# Reading the interface between a minibinder and a DUF2023 protein

The target was a bacterial DUF2023 domain-containing protein. Its binding site combined an extended stretch near the N-terminus with a neighboring helical surface.

Target sequence: MATERIIPGEIRIFLNHIYEFKKGVRNMVLYTMSREHEEFAIRRLKNQKISYMIQEVGTNKINLFFGKPECMEAMRHIIIRPLNQLSAEEDFILGAMLGYDLCQQCKRYCNKKEGIKIAV

Starting minibinder, 66 residues: SILMDNVMSYMSKVFPGYIFSYREKGDNYILAAETKDGKYKAEIEIPLTEDEDFLKFMYDDLVDYI

This is the structural model for those sequences.
């Protein structure tokens, strides 16, 4: 009798991200997933020779970054803190590198800068 | 379908130690790969598609997941 495995939906989504990256849709991907899938994700990225890095999120999740080597090298200088603690500039750089809508990223950036008020 | 027959024929040539199959479930494919020795099998559910490269990619990932 065969040992049967059904690939979880979280892994299917991860694989779809790899496919999109390989087709050139994106130069870098950020995907937050359960830590239980970390070993498989790393093995798959290594087998595909895709540059990656991992940031732990709490106790049971990871932020998985993968993409072109140039993008990973830049990200090593930026994601030295939790993503919710990035500066407005770091947040903008991340969004731009992930290919988010430029006008929405600009609006988000300006809103973050306006939230810093100079006390009189 | 002719597309799926071509994909599985291709995959069988690339991975001769594996048996590839599929079935439809609602609006999805269930793709499957199994070792010829009968020890291991993996399945993945994906939306129906005519993207031959995506299908080959997913079968390749099934082999690797095993």
């Amino acid at each position: 009798m065969a040992t049967e495995r059904i690939i979880p939906g979280e892994i299917r989504i991860f694989l779809n991200h790899i496919y999109e990256f390989k087709k050139g849709v994106r130069n870098m991907v950020l995907y937050t997933m359960s830590r239980e899938h970390e070993e498989f994700a790393i093995r798959r990225l290594k087998n595909q020779k895709i540059s990656y890095m991992i940031q732990e999120v709490g106790t049971n999740k990871i932020n998985l970054f993968f993409g072109k080597p140039e993008c990973m090298e830049a990200m090593r200088h930026i994601i030295i803190r939790p993503l919710n603690q990035l500066s407005a500039e770091e947040d903008f750089i991340l969004g731009a590198m992930l290919g988010y809508d430029l006008c929405q990223q600009c609006k988000r950036y300006c809103n973050k800068k306006e939230g810093i008020k100079i006390a009189v | 379908s002719i597309l799926m027959d071509n994909v599985m024929s291709y995959m069988s040539k690339v991975f001769p130690g594996y048996i590839f199959s599929y079935r439809e479930k609602g609006d999805n494919y269930i793709l499957a790969a199994e070792t010829k020795d009968g020890k291991y099998k993996a399945e993945i559910e994906i939306p129906l598609t005519e993207d031959e490269d995506f299908l080959k990619f997913m079968y390749d990932d099934l082999v690797d997941y095993i």

The binder's third strand ran alongside target residues T3 to I7, joined to them by backbone hydrogen bonds. Its second helix lay across the target's I7, L15, I18, Y19 and F40, a largely hydrophobic surface bordered by the positive charges of K23 and R44.

All structures and outcomes described here were computed, and none was measured in an experiment. Each variant was made from the best design so far and compared with it.

## The strand, the helix and the loop between them

The first variant combined E43Y and D51L. Binder E43 had paired through its backbone with target R5 and I7, while D51, in a binder loop, had hydrogen-bonded to target Y19. The calculation strongly disfavored the pair. It could not place the variant reliably on the target, and this result alone did not separate the two mutations.

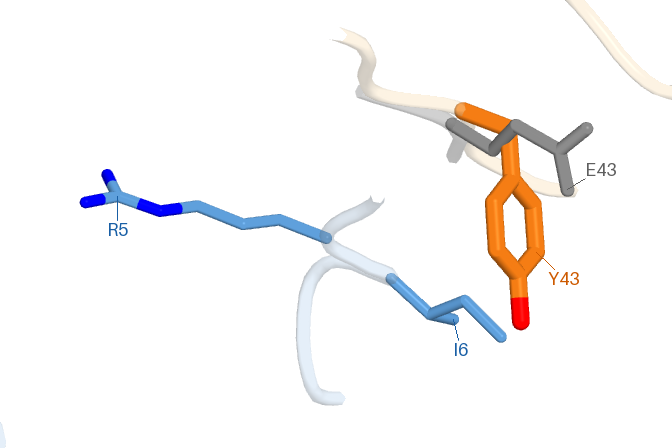
E43Y overlaid on the earlier design's pose, with the old side chain in gray, the new one in orange, and target R5 and I6 in blue. These views use one predicted model apiece and draw its polar contacts as dashes; some don't hold up in repeat predictions, and the text doesn't count them.

D61L replaced a binder aspartate that rested against target L15 and formed a salt bridge with R44. The change was expected to hurt. No dependable pose emerged, but leucine cannot pair with arginine's charge, so losing the salt bridge was a plausible cause.

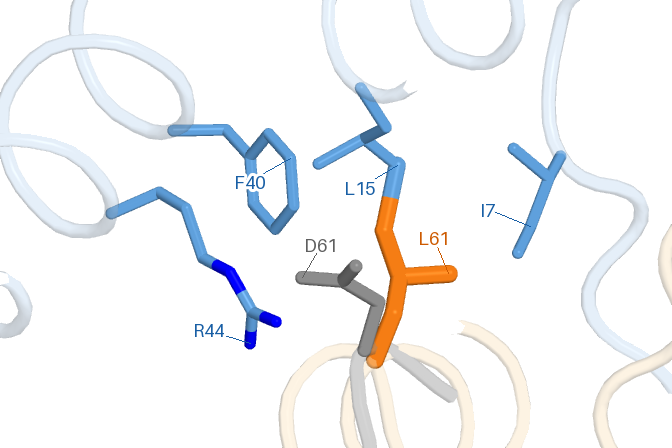
D61L among target I7, L15, F40 and R44.

Next came G38K with L62D. The backbone of binder G38 had bonded to target A2, and L62 had leaned on target I7. The predicted loss was large, and the binding mode became uncertain. Removing a flexible loop glycine or putting a short, charged side chain in the helix could each have contributed.

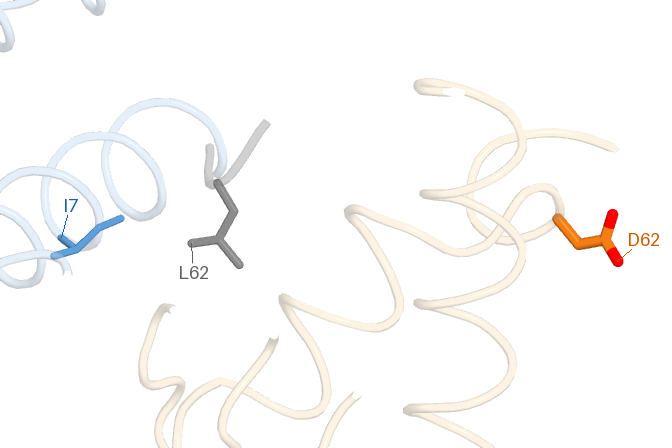
L62D beside target I7, overlaid on the earlier design's pose.

D51L was then tried alone, again replacing the binder's hydrogen-bond partner for target Y19. It was strongly disfavored by the calculation, with no reliable pose. This mutation was therefore enough for a large predicted loss, probably because leucine's side chain cannot accept a hydrogen bond. The effect of E43Y remained unknown.

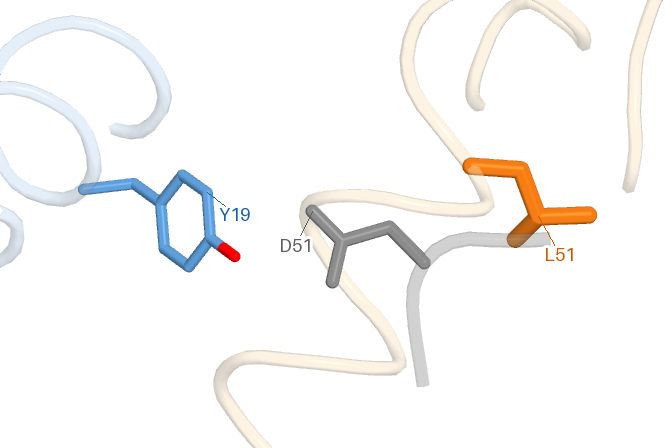
D51L near target Y19, overlaid on the earlier design's pose.

D51E lengthened that same partner of target Y19 by one carbon. The prediction was essentially unchanged, and the mutation was not kept. Glutamate preserved the hydrogen bond and also lay against Y19. Taken with the leucine result, this suggested that the acidic group mattered more than its exact reach.

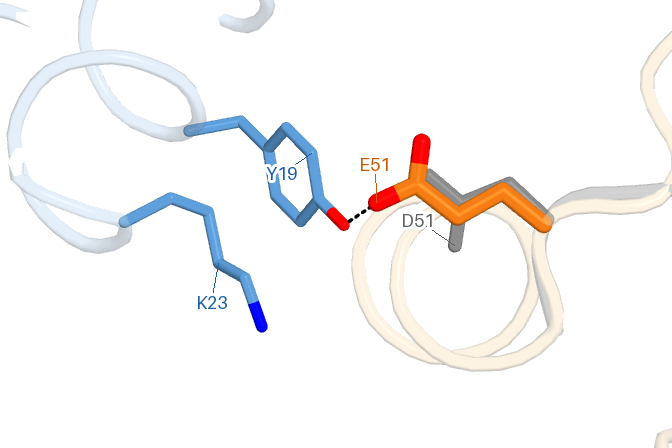
D51E with target Y19 and K23.

## The hydrophobic center and its rim

I44A and F57I shrank two binder side chains. I44 had contacted target I7 and R12, and F57 had covered target L15, I18 and Y19. Together they gave a predicted loss. The pose was too uncertain to read, although smaller side chains may have left the hydrophobic center underfilled.

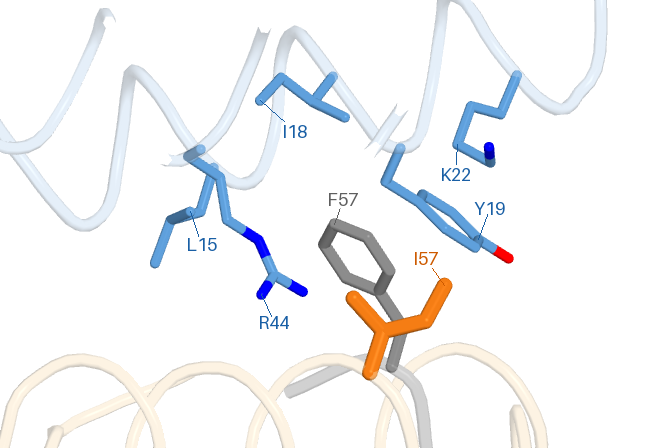
F57I with target L15, I18, Y19, K22 and R44.

Y40T and I44Y both altered the binder strand, where Y40 had only grazed target A2 and T3, and I44 had sat against target I7 and R12. This variant was disfavored and could not be positioned with confidence. Tyrosine may have been too bulky at position 44, but its effect was not isolated.

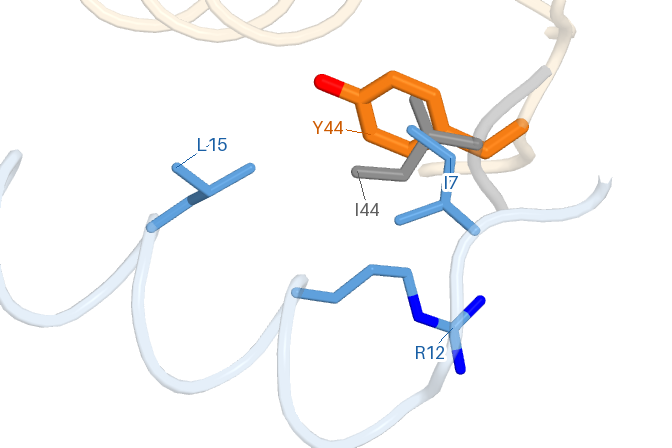
I44Y with target I7, R12 and L15.

E45M and D60S removed two negative charges from the binder. E45 had made a backbone hydrogen bond to target R12, and D60 a salt bridge with target R44. The calculation showed little preference, so neither was carried forward. M45 only brushed R12, and S60 had no persistent contact, suggesting that the original interactions were dispensable.

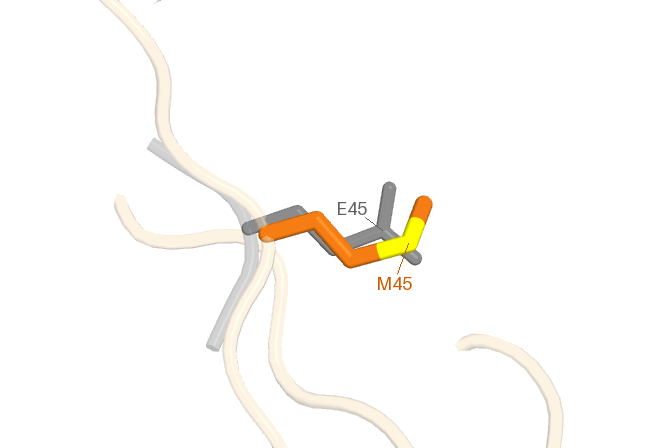
E45M, with no target residue close enough to be drawn.

K39S and L62K changed a binder loop residue that paired with the backbone of target T3, along with the leucine beside target I7. They were expected to hurt. With no trustworthy pose, the cause stayed open, though lysine might have been a poor neighbor for the nonpolar I7.

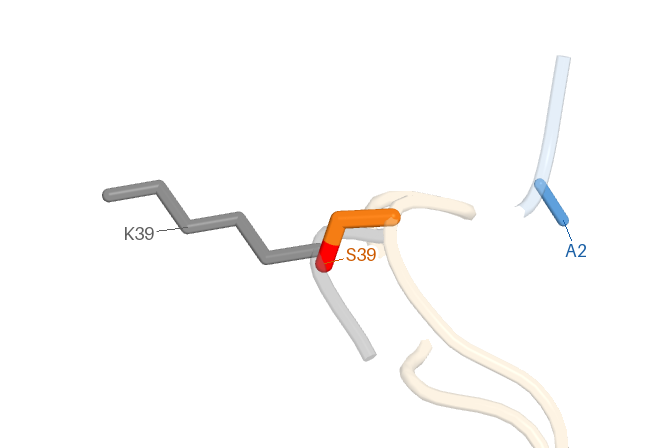
K39S near target A2.

Y40Q and L62E revisited the binder's light touch on target A2 and T3 and its contact with I7. The result was predicted to be neutral, and the starting design remained the best so far. Q40 and E62 only skimmed T3 and I7, respectively. Binder E43, I46 and F54 gained contacts with target I6, R12 and N16, while binder G38 and D60 lost their bonds to A2 and R44. These shifts may have balanced out, so a charge at position 62 was not always costly.

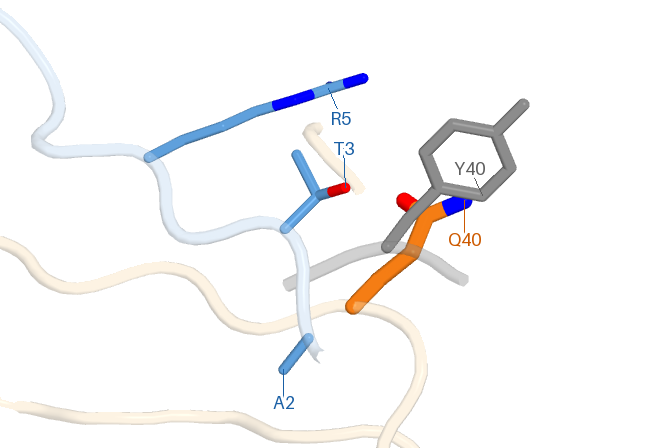
Y40Q with target A2, T3 and R5.

I44V trimmed a methyl group from the binder residue facing target I7 and R12. It made no appreciable difference to the calculation and was set aside. Valine reached both partners, probably because it retained isoleucine's branched, nonpolar character, which also suits a strand.

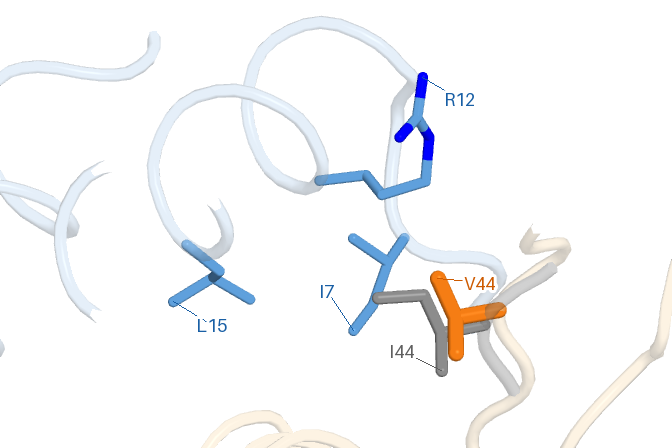
I44V with target I7, R12 and L15.

## Along the binder's second helix

F54Y added a hydroxyl to a binder residue that lay against target Y19 and made a backbone hydrogen bond to it. The predicted gain was large, and this became the best design so far. Y54 kept those contacts and added a hydrogen bond to target N16, while binder D53 settled against Y19. The likely advantage was that tyrosine reached a polar partner without giving up the ring's packing.

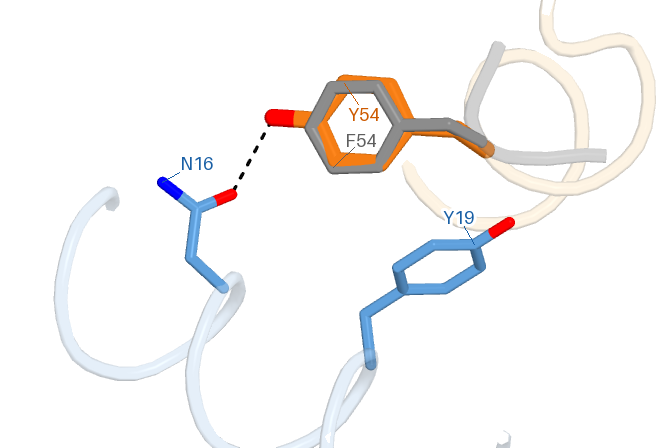
F54Y with target N16 and Y19.

On that background, D61W and L62W put adjacent tryptophans in the helix. Binder D61 had touched target L15 and paired with R44, and L62 had contacted target I7. The calculation strongly disfavored them. W61 spread over target I7, L15, F40 and R44, and W62 still met I7, but the salt bridge from position 61 was gone. So were binder D53's contact with Y19, D64's salt bridge with R43 and Y65's backbone bond to R5. The large rings may have displaced the helix, costing more than their packing supplied.

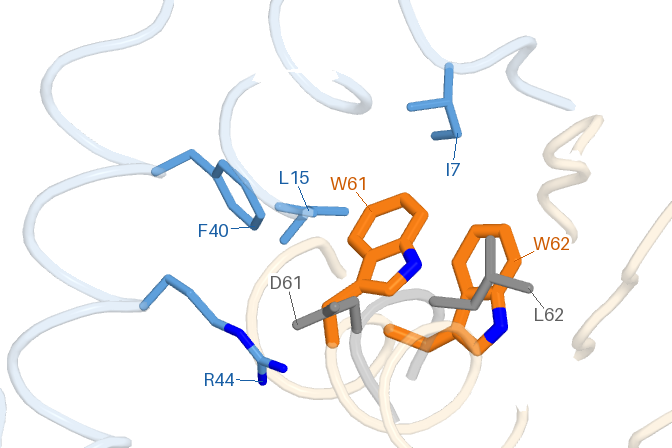
D61W and L62W among target I7, L15, F40 and R44.

## Around the target's N-terminal stretch

E43S changed a binder glutamate whose backbone paired with target R5 and I7, and whose side chain lay near target E4. The mutation was expected to help and was carried forward with Y54. Serine preserved the backbone pairing and hydrogen-bonded to E4. It probably replaced repulsion between two negative charges with a favorable polar contact.

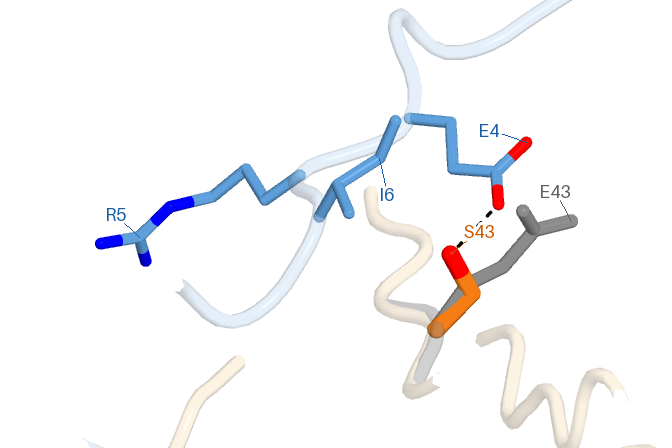
E43S with target E4, R5 and I6.

Y40G and L62V followed. Binder Y40 had made only glancing contact with target A2, while L62 still rested on target I7. The pair was favored by the calculation, and both joined the best design so far. G40 remained marginal, V62 kept the I7 contact, and binder A42 and D64 gained packing against target R5 and R43, respectively. Less bulk may have allowed a closer fit, though neither mutation could be credited alone.

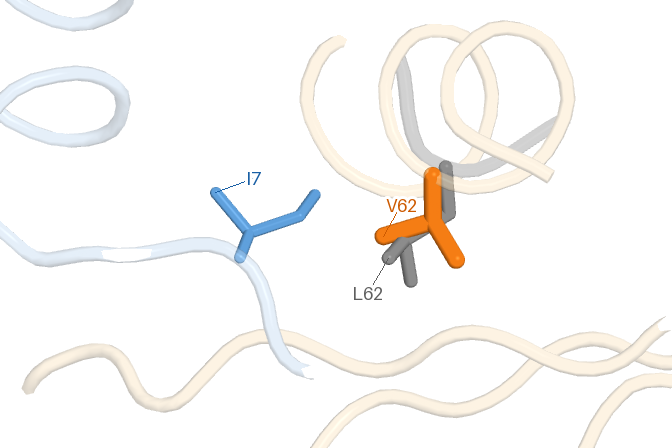
L62V beside target I7.

A42L and I44V altered binder residues that lay against target R5 and against target I7 and R12, respectively. The outcome was a large predicted loss. L42 reached R5, I6 and I7, V44 kept its partners, and binder R23 and S43 gained bonds to target E4 and R5. However, binder D64 lost its packing and backbone bond with R43, and Y65 its backbone bond to R5. Since I44V had been neutral in an earlier background, crowding by L42 was the likelier cause.

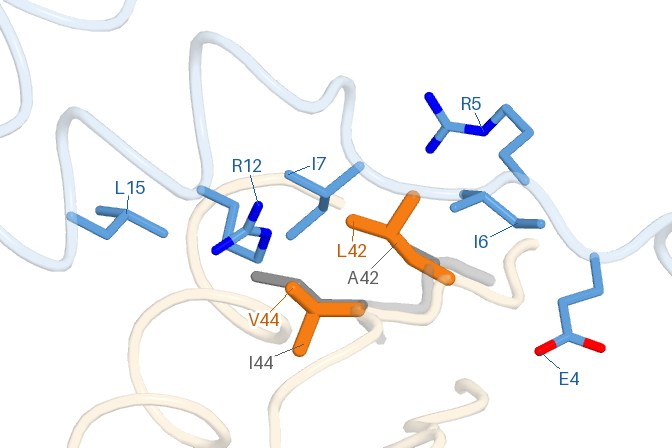
A42L and I44V with target E4, R5, I6, I7, R12 and L15.

S43G and I66Y changed the binder serine bonded to target E4 and the terminal residue that just reached target R5. The combination was expected to hurt and was not kept. G43 retained the backbone pairing but lost the E4 bond, and Y66 remained peripheral. Binder R23 gained a salt bridge with E4, while binder A42 and D64 lost packing against R5 and R43, and Y65 lost its backbone bond to R5. Glycine may have loosened the strand, although a contribution from Y66 could not be excluded.

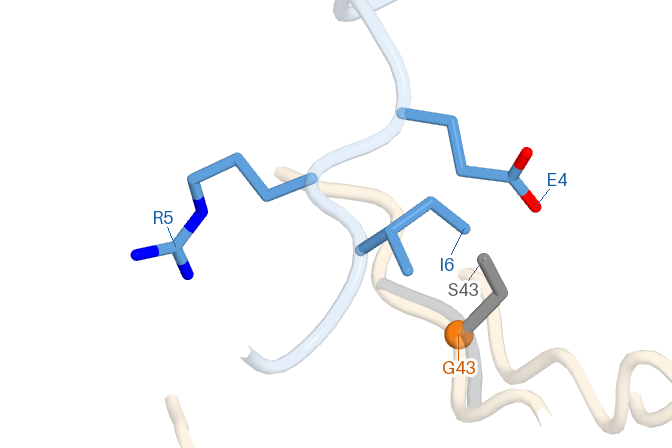
S43G with target E4, R5 and I6.

## The interface as a whole

The best design overall carried Y40G, E43S, F54Y and L62V. The calculation strongly favored it over the start and modelled its interface with confidence.

Final sequence: SILMDNVMSYMSKVFPGYIFSYREKGDNYILAAETKDGKGKASIEIPLTEDEDYLKFMYDDVVDYI

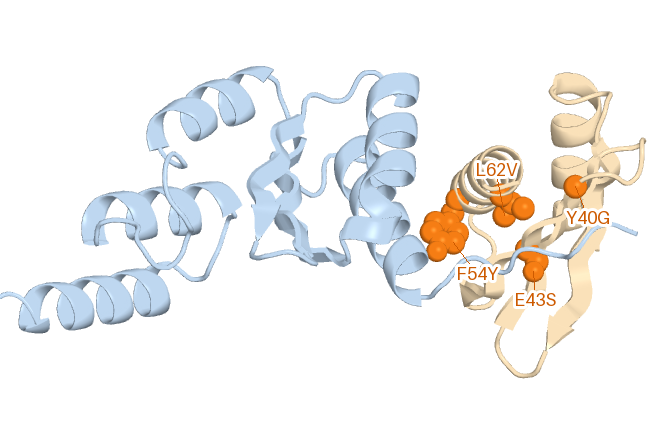
The final complex, with the target in pale blue, the binder in pale orange, and side chains that differ from the start as orange spheres.

The predictions favored a binder whose strand, through positions 41 and 43, paired with the backbone of target R5 and I7. Along that strand they preferred a small polar side chain at 43, facing target E4, and accepted isoleucine or valine at 44. In the helix, binder F57, M58, V62 and Y65 covered the target's hydrophobic surface. Around it, the favored partners were an acidic residue at 51 for target Y19, tyrosine at 54 for target N16 and Y19, and aspartate at 61 for target R44.

The clearest choices to avoid were leucine at binder positions 51 and 61. Paired mutations also cautioned, less directly, against extra bulk at 42, 44, 61 and 62, and against shrinking 44 and 57 together. Overall, the predictions favored side chains that met a specific polar partner while leaving the fit of the strand and helix intact.